# Meeting an Acidic Helix: A Minibinder on a Response Regulator Domain

One aspartate sat at the centre of this binding site. It lay on a helix of the target, with greasy leucine and isoleucine side chains close by, so a binder had to satisfy a negative charge and cover oily surface in the same small area. The target was a response regulatory domain-containing protein from an unclassified member of the Nitrospirota, and the binder was a minibinder of 66 residues.

Target sequence: MKILIVEDDKDTLTLVHHFLQETDFKVVTCRRGDEALDMVIKEQPDLAIIDGLLPGIHGFELSKIIKEDKSLKKNPKVLIMSSVYKGLKYKSEAITKYKADDYIIKPINKSELLKKVNKLLK

Starting binder sequence: NEDEEDENYVYMLFWPGGVPMENRFMFYQSAQIVARYLEREYGVPVRVERVTREEYRRIVREMMAQ

That aspartate was the target's D38. In the starting design the backbones of the binder's M26 and F27 both hydrogen-bonded to it, and the binder's S30 added another hydrogen bond. Around it, the binder's F25 lay over the target's D34 and I57, I33 covered L37, D69 and L72, and Y37 reached E61, K64 and I65. The binder's loop thus met one side of the site, and its first helix met the rest.

In these notes a mutant carried one or more swaps, and it was compared with the parent, the best design up to that point. The structures and the outcomes alike were computed, not measured: they are plausible predictions that no experiment has checked.

## Mutant 1: N to I at position 23, Q to N at position 29, R to Y at position 40

In the parent, the side chain of the binder's loop residue N23 hydrogen-bonded to the backbone of the target's G56. On the helix, Q29 touched I41 and hydrogen-bonded to S71, while R40 only grazed E68. This mutant underperformed the parent by a wide margin in silico, and the parent was kept. The model could not place the new side chains reliably, so their contacts are unknown. One likely factor is that isoleucine has no side-chain group to replace the hydrogen bond to G56.

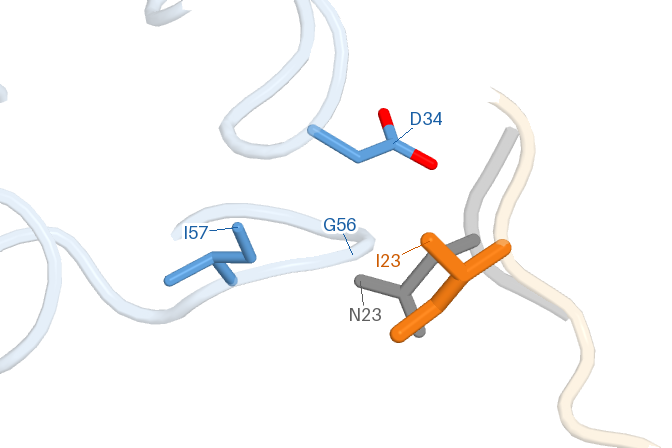
Close-up of N to I at position 23, with the old side chain in gray, the new one in orange and the target's D34, G56 and I57 in blue. The close-ups each come from a single predicted structure, whose polar contacts are dashed; only those that persist from model to model count as bonds in the text.

## Mutant 2: Q to R at position 29, I to E at position 33

Both swaps were on the binder's first helix. Q29 touched the target's I41 and hydrogen-bonded to S71, and I33 lay against L37, D69 and L72. The pair was predicted to be strongly deleterious, and the parent stayed in place. No trustworthy position emerged for either new residue. Glutamate at 33 probably fitted poorly, since it would put a negative charge among oily side chains and near the target's own acidic D69.

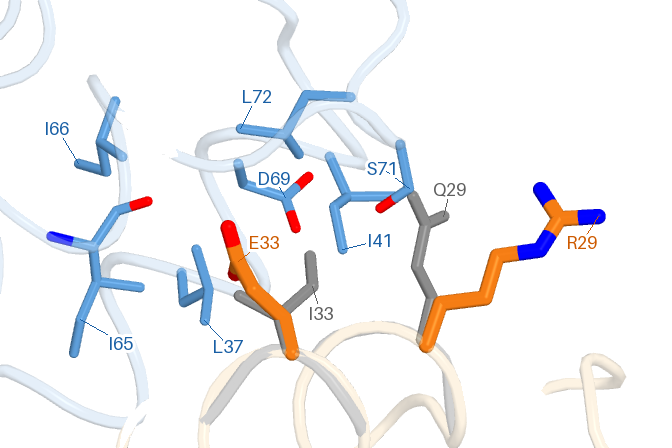
Close-up of I to E at position 33 and Q to R at position 29, laid onto the earlier design's pose, with the target's L37, I41, I65, I66, D69, S71 and L72.

## Mutant 3: N to M at position 23, F to N at position 25, R to I at position 40

Here the loop changed twice. N23 held the backbone of the target's G56, and F25 covered D34 and I57; R40, on the helix, made only marginal contact with E68. By the score the mutant was far inferior, so the parent was unchanged. The new contacts could not be read with confidence. Asparagine at 25 would offer a polar amide to I57 where an aromatic ring had been, which may have contributed.

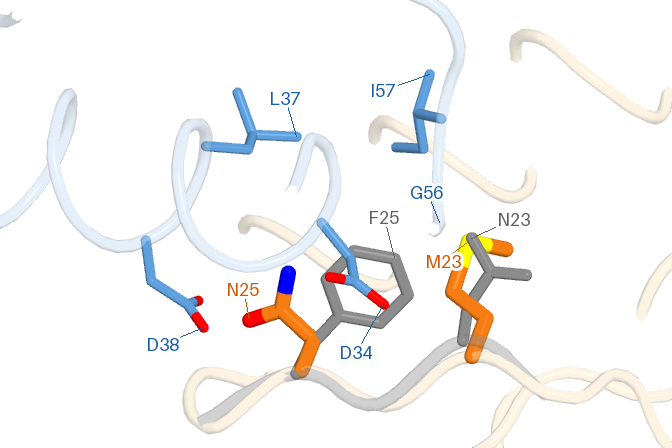
Close-up of N to M at position 23 and F to N at position 25, laid onto the earlier design's pose, with the target's D34, L37, D38, G56 and I57.

## Mutant 4: F to L at position 25, F to Y at position 27, V to Q at position 34

All three parent residues touched the target. F25 covered D34 and I57, F27 lay against D38, I41 and K42 while its backbone hydrogen-bonded to D38, and the helix residue V34 met I57. Together the swaps were expected to reduce affinity sharply, and the parent held. The predicted interface was too uncertain to assign contacts. Glutamine at 34 would set a polar group against the oily I57, a plausible but unisolated cause.

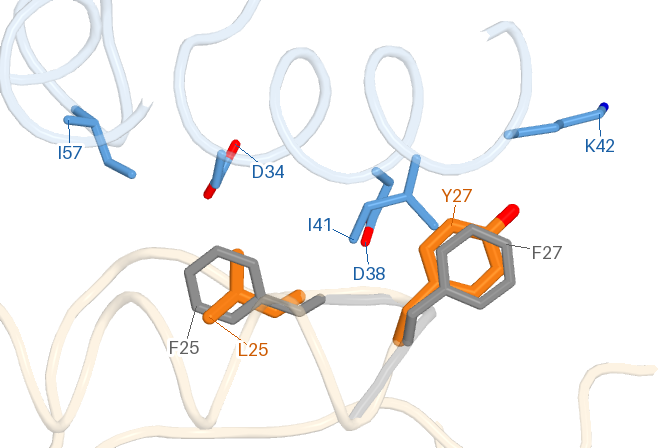
Close-up of F to Y at position 27 and F to L at position 25, laid onto the earlier design's pose, with the target's D34, D38, I41, K42 and I57.

## Mutant 5: N to S at position 1, Y to R at position 37, R to W at position 40

N1, in the binder's leading loop, had no lasting contact with the target. Y37 hydrogen-bonded to E61 and lay against E61, K64 and I65, and R40 brushed E68. The mutant was predicted to be neutral, level with the parent, which was not replaced. This time the contacts were legible. R37 formed salt bridges with E61 and E68 and still touched I65, but it sat near the like-charged K64, and the binder's E41 lost its salt bridge with K64. W40 and S1 held nothing steadily. The charge gained and the charge lost may roughly have cancelled.

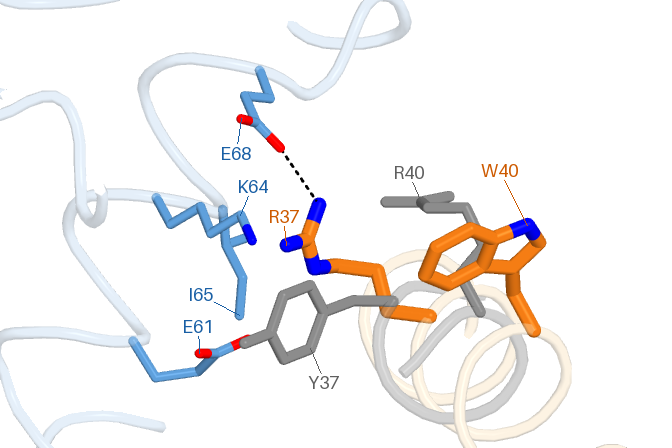
Close-up of Y to R at position 37 and R to W at position 40, with the target's E61, K64, I65 and E68.

## Mutant 6: N to L at position 1, F to T at position 27, Y to R at position 37

The arginine at 37 appeared again, now with different partners. N1 was away from the target, F27 covered D38, I41 and K42, and Y37 served E61, K64 and I65. This combination was expected to hurt affinity badly, and the parent carried on. None of the new side chains could be placed dependably. Since arginine at 37 had been tolerated in the previous mutant, suspicion falls more on the other two swaps; threonine at 27 offers much less oily surface than phenylalanine.

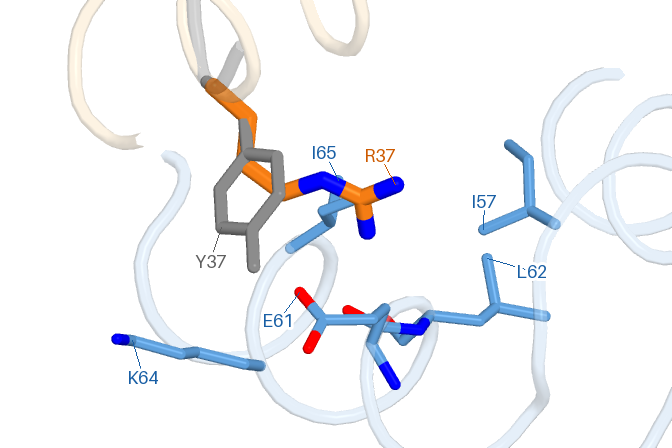
Close-up of Y to R at position 37, laid onto the earlier design's pose, with the target's I57, E61, L62, K64 and I65.

## Mutant 7: F to Y at position 25, R to D at position 40

F25 in the loop rested on the target's D34 and I57, and R40 on the helix sat at the edge of E68. The mutant was inferior by the score, plainly though not drastically, and the parent remained. Its contacts were not resolved. Aspartate at 40 would bring a negative charge towards the acidic E68, but tyrosine at 25 could equally be responsible.

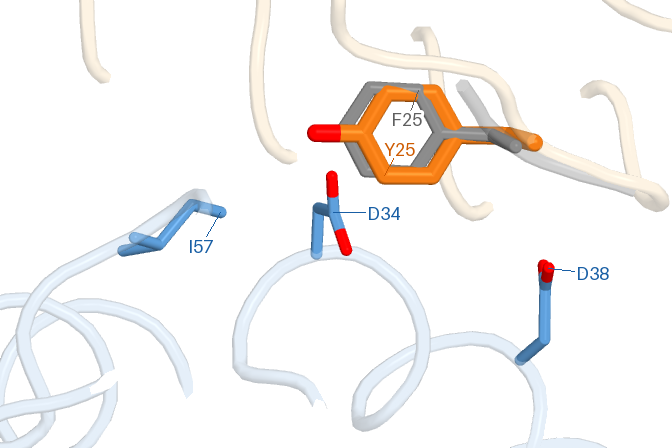
Close-up of F to Y at position 25, with the target's D34, D38 and I57.

## Mutant 8: R to P at position 24, Y to F at position 37, R to S at position 40

R24 was a busy loop residue: its backbone hydrogen-bonded to the target's D34, and its side chain formed a salt bridge with E35 despite the nearby positive charge of R32. Y37 held E61, and R40 skirted E68. The three swaps were predicted to be highly deleterious, leaving the parent as it was. The new arrangement was not predicted clearly. Proline at 24 has no charge with which to pair with E35, which probably mattered.

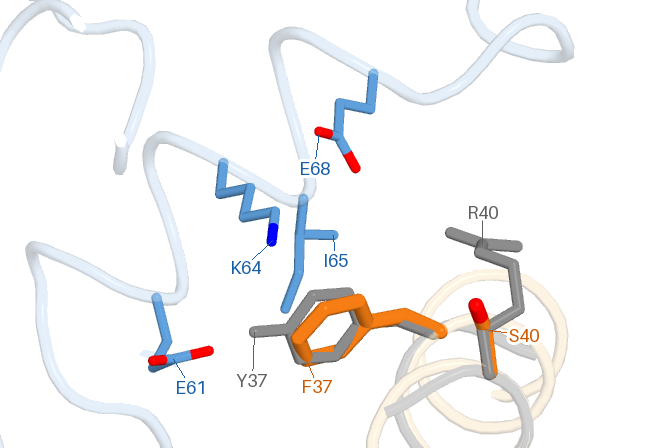
Close-up of Y to F at position 37 and R to S at position 40, laid onto the earlier design's pose, with the target's E61, K64, I65 and E68.

## Mutant 9: N to K at position 23, F to L at position 27, I to F at position 33

Each swap fell on a contact residue. N23 bonded to the backbone of the target's G56, F27 covered D38, I41 and K42, and I33 lay against L37, D69 and L72. The mutant underperformed in silico by a clear margin, and the parent was retained. Where the new side chains went is uncertain. With three contact positions altered at once, and two of them still oily, the known contacts do not explain the loss.

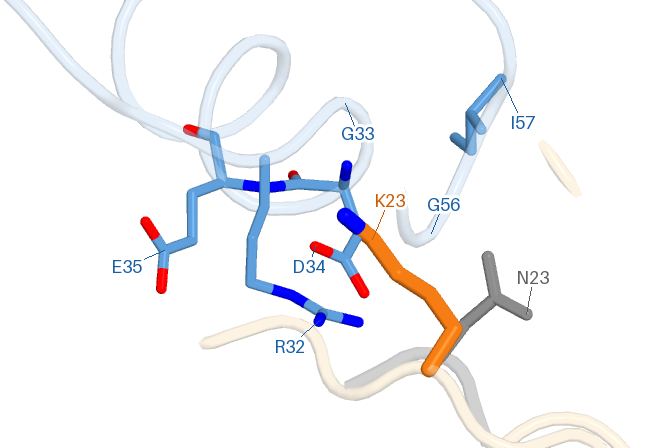
Close-up of N to K at position 23, laid onto the earlier design's pose, with the target's R32, G33, D34, E35, G56 and I57.

## Mutant 10: F to S at position 25, F to Y at position 27, I to G at position 33

F25 touched the target's D34 and I57, F27 touched D38, I41 and K42, and I33 touched L37, D69 and L72. Making all three swaps was expected to cost a great deal of affinity, so the parent stood. The model offered no firm contacts for the replacements. Serine and glycine are both much smaller than what they replaced, and the likely result was lost oily coverage.

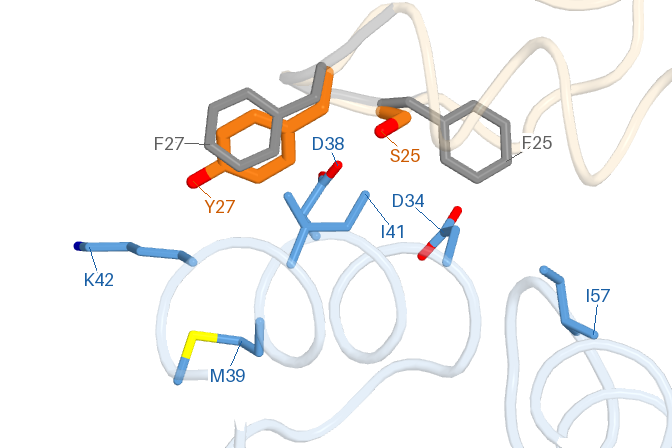
Close-up of F to Y at position 27 and F to S at position 25, laid onto the earlier design's pose, with the target's D34, D38, M39, I41, K42 and I57.

## Mutant 11: N to G at position 1, Q to R at position 32, I to R at position 33

Neither N1 nor the helix residue Q32 had a steady partner on the target, whereas I33 covered L37, D69 and L72. The mutant was predicted to be deleterious, and the parent was not displaced. Its new contacts remained unclear. Arginine at 33 might have found D69, but its charge would also have faced the oily L37 and L72, and that may have outweighed any gain.

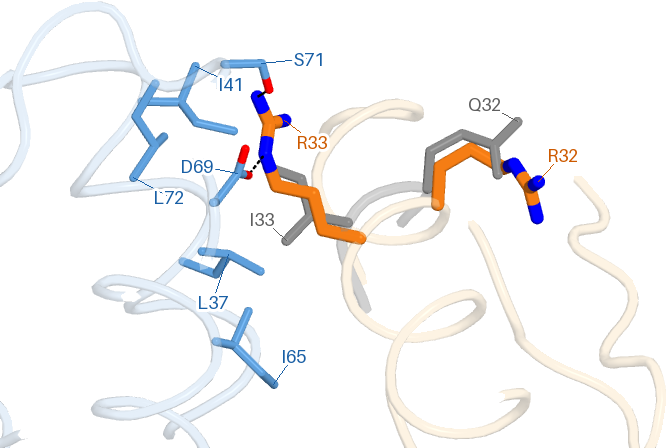
Close-up of I to R at position 33 and Q to R at position 32, with the target's L37, I41, I65, D69, S71 and L72.

## Mutant 12: F to L at position 25, F to K at position 27

These two loop swaps replaced both phenylalanines, F25 over the target's D34 and I57, and F27 over D38, I41 and K42. By the score the result was inferior by a large margin, and the parent continued. No reliable placement was available for either residue. Lysine at 27 would lie near D38, which is favorable, but also near the like-charged K42 and the oily I41, a probable drawback.

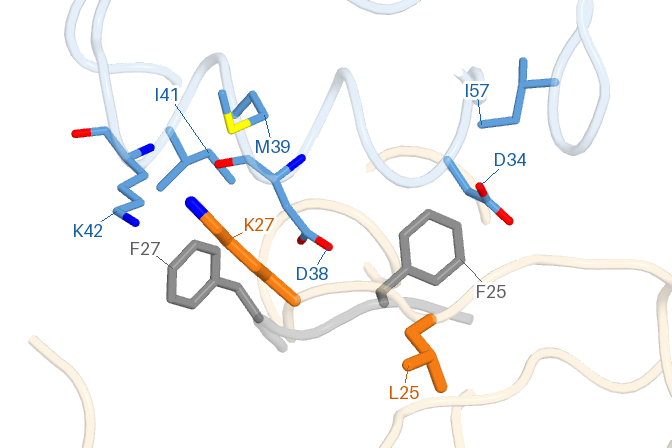
Close-up of F to L at position 25 and F to K at position 27, laid onto the earlier design's pose, with the target's D34, D38, M39, I41, K42 and I57.

## Mutant 13: D to N at position 3, E to P at position 5, F to M at position 27

D3 and E5 were loop residues without steady contact with the target. F27 lay against D38, I41 and K42, with its backbone hydrogen-bonded to D38. This mutant outperformed the parent in silico and became the new parent. M27 kept the backbone hydrogen bond and the contacts with D38 and I41 but gave up K42, while N3 and P5 still touched nothing steadily. The contacts do not explain the gain, and any of the three swaps may have supplied it; they show only that methionine kept most of phenylalanine's role.

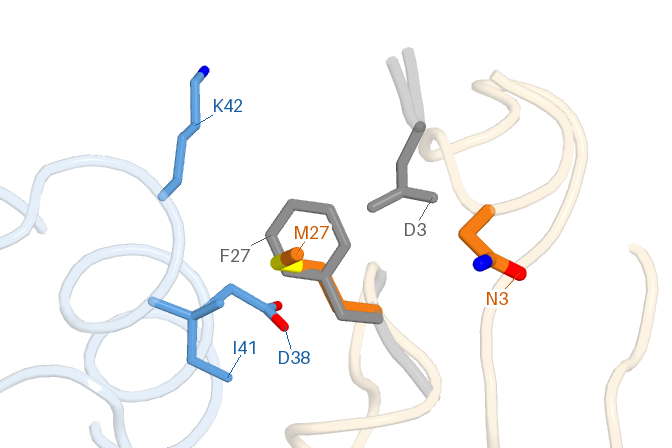
Close-up of F to M at position 27 and D to N at position 3, with the target's D38, I41 and K42.

## Mutant 14: R to K at position 24, S to N at position 30, R to H at position 36

In the new parent, R24 bridged to the target's E35 and also lay against R32. S30 touched L37 and hydrogen-bonded to D38, and R36 formed a salt bridge with D69 and a hydrogen bond with S71. The swaps were predicted to be severely deleterious together, and the parent survived. Their contacts could not be determined. Histidine is shorter than arginine and often uncharged, so the link to D69 was probably weakened.

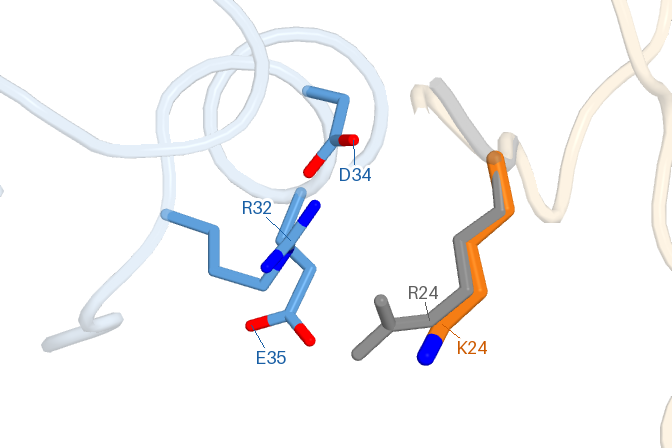
Close-up of R to K at position 24, laid onto the earlier design's pose, with the target's R32, D34 and E35.

## Mutant 15: Y to F at position 11, S to A at position 30

Y11, on the binder's first strand, did not meet the target. S30, on the helix, touched L37 and hydrogen-bonded to D38. The mutant was expected to enhance affinity, and it took over as the parent. A30 lost the hydrogen bond but rested against both L37 and D38, while F11 stayed clear of the target. A small nonpolar side chain plausibly suits L37, although the swap at 11 may have helped the binder in ways the contacts do not show.

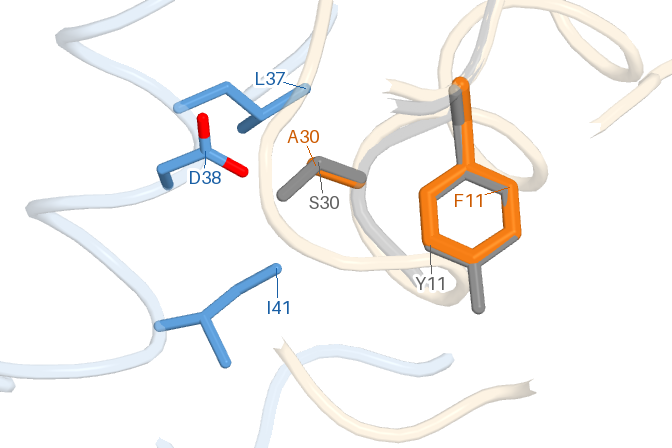
Close-up of S to A at position 30 and Y to F at position 11, with the target's L37, D38 and I41.

## Mutant 16: N to D at position 3, E to S at position 22, M to Y at position 27

N3 and the loop residue E22 had no steady contacts in this parent. M27 touched the target's D38 and I41, and its backbone bonded to D38. The mutant was inferior by the score, a plain drop, and the parent was kept. Y27 retained those contacts and regained K42, yet the binder's R24 no longer lay against R32. More contact at 27 did not bring a better prediction, and the contacts do not settle why.

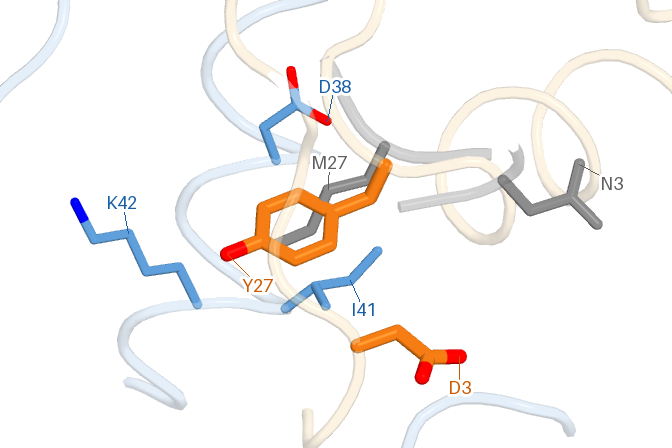
Close-up of M to Y at position 27 and N to D at position 3, with the target's D38, I41 and K42.

## Mutant 17: N to Q at position 23, V to L at position 34, Y to H at position 42

N23 hydrogen-bonded to the backbone of the target's G56, V34 met I57, and Y42, further along the helix, had no steady contact. The combination was predicted to be beneficial and became the parent. Q23 kept the bond to G56 and also touched D34, and L34 still covered I57. The unswapped E22 gained a salt bridge with R32 and a hydrogen bond to the backbone of G56, though it sat near the like-charged D34; R24 lost its contact with R32. The longer amide at 23 probably helped, but its share cannot be separated from the others'.

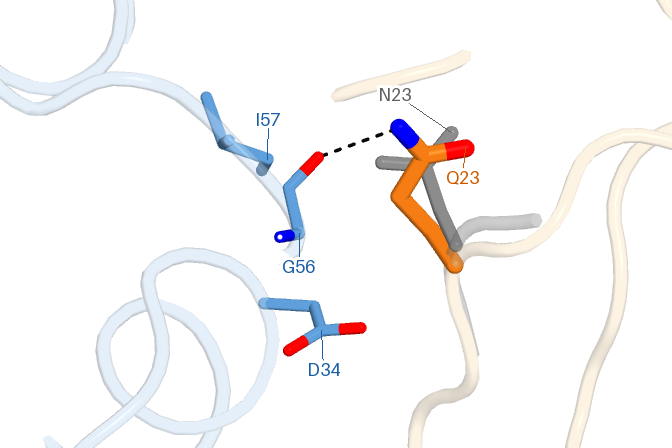
Close-up of N to Q at position 23, with the target's D34, G56 and I57.

## Mutant 18: E to K at position 22, M to P at position 26, M to F at position 27

E22 now bridged to the target's R32, the backbone of M26 hydrogen-bonded to D38, and M27 touched D38 and I41. The mutant fell far below the parent in silico, and the parent was retained. K22 held nothing steadily, and P26 touched D38 without the backbone bond. F27 regained K42, but R24 lost its backbone bond to D34, and I33 and Y37 lost some of their contacts. Reversing the charge at 22, opposite R32, was a likely contributor.

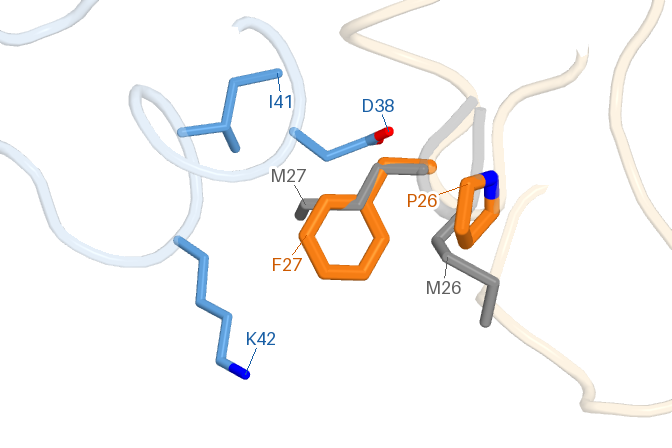
Close-up of M to F at position 27 and M to P at position 26, with the target's D38, I41 and K42.

## The Best Design

The best design was mutant 17, predicted to be far superior to the starting design. It carried eight swaps: N at 3, P at 5, F at 11, Q at 23, M at 27, A at 30, L at 34 and H at 42.

Final binder sequence: NENEPDENYVFMLFWPGGVPMEQRFMMYQAAQILARYLEREHGVPVRVERVTREEYRRIVREMMAQ

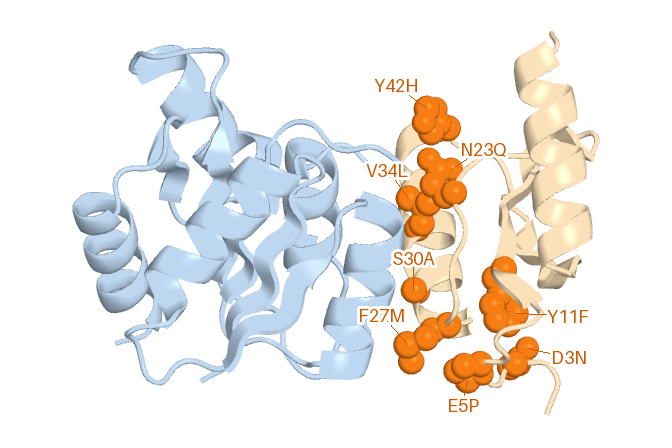
The whole final complex, with the target in pale blue, the binder in pale orange and the side chains that differ from the start as orange spheres.

## What This Target Wants from a Binder

The predictions favored a loop that gripped the target's D38 and a helix that covered the oily surface beside it. The backbones of binder positions 26 and 27 supplied the grip. Proline at 26 lost its share, in a mutant that did badly. At 27, methionine appeared in the best design; tyrosine, threonine, leucine and lysine appeared only in mutants that lost, always with other swaps.

Position 25 favored phenylalanine over the target's D34 and I57. Leucine, tyrosine, serine and asparagine all came with losses, though never alone. Position 33 favored isoleucine against L37 and L72, since charged, aromatic and absent side chains all accompanied worse predictions. Position 34 called for an oily side chain facing I57, and position 30 for a small one beside L37.

Around this core, charge and polarity mattered. The predictions favored glutamate at 22 facing R32, arginine at 24 facing E35, and arginine at 36 facing D69. At 23, an amide that reached the backbone of G56 looked best. Glutamine at 29, near I41 and S71, was never improved upon. Position 37 was more forgiving: tyrosine served well, and arginine was tolerated once. Position 40 remained unresolved, although its arginine paired with E68 in the final design.

The things to avoid, on these predictions, were charge against the oily patch, like charges brought together, and proline in the gripping loop. Most swaps were tested in company, so each lesson is a good first guess for the next design, not a settled rule.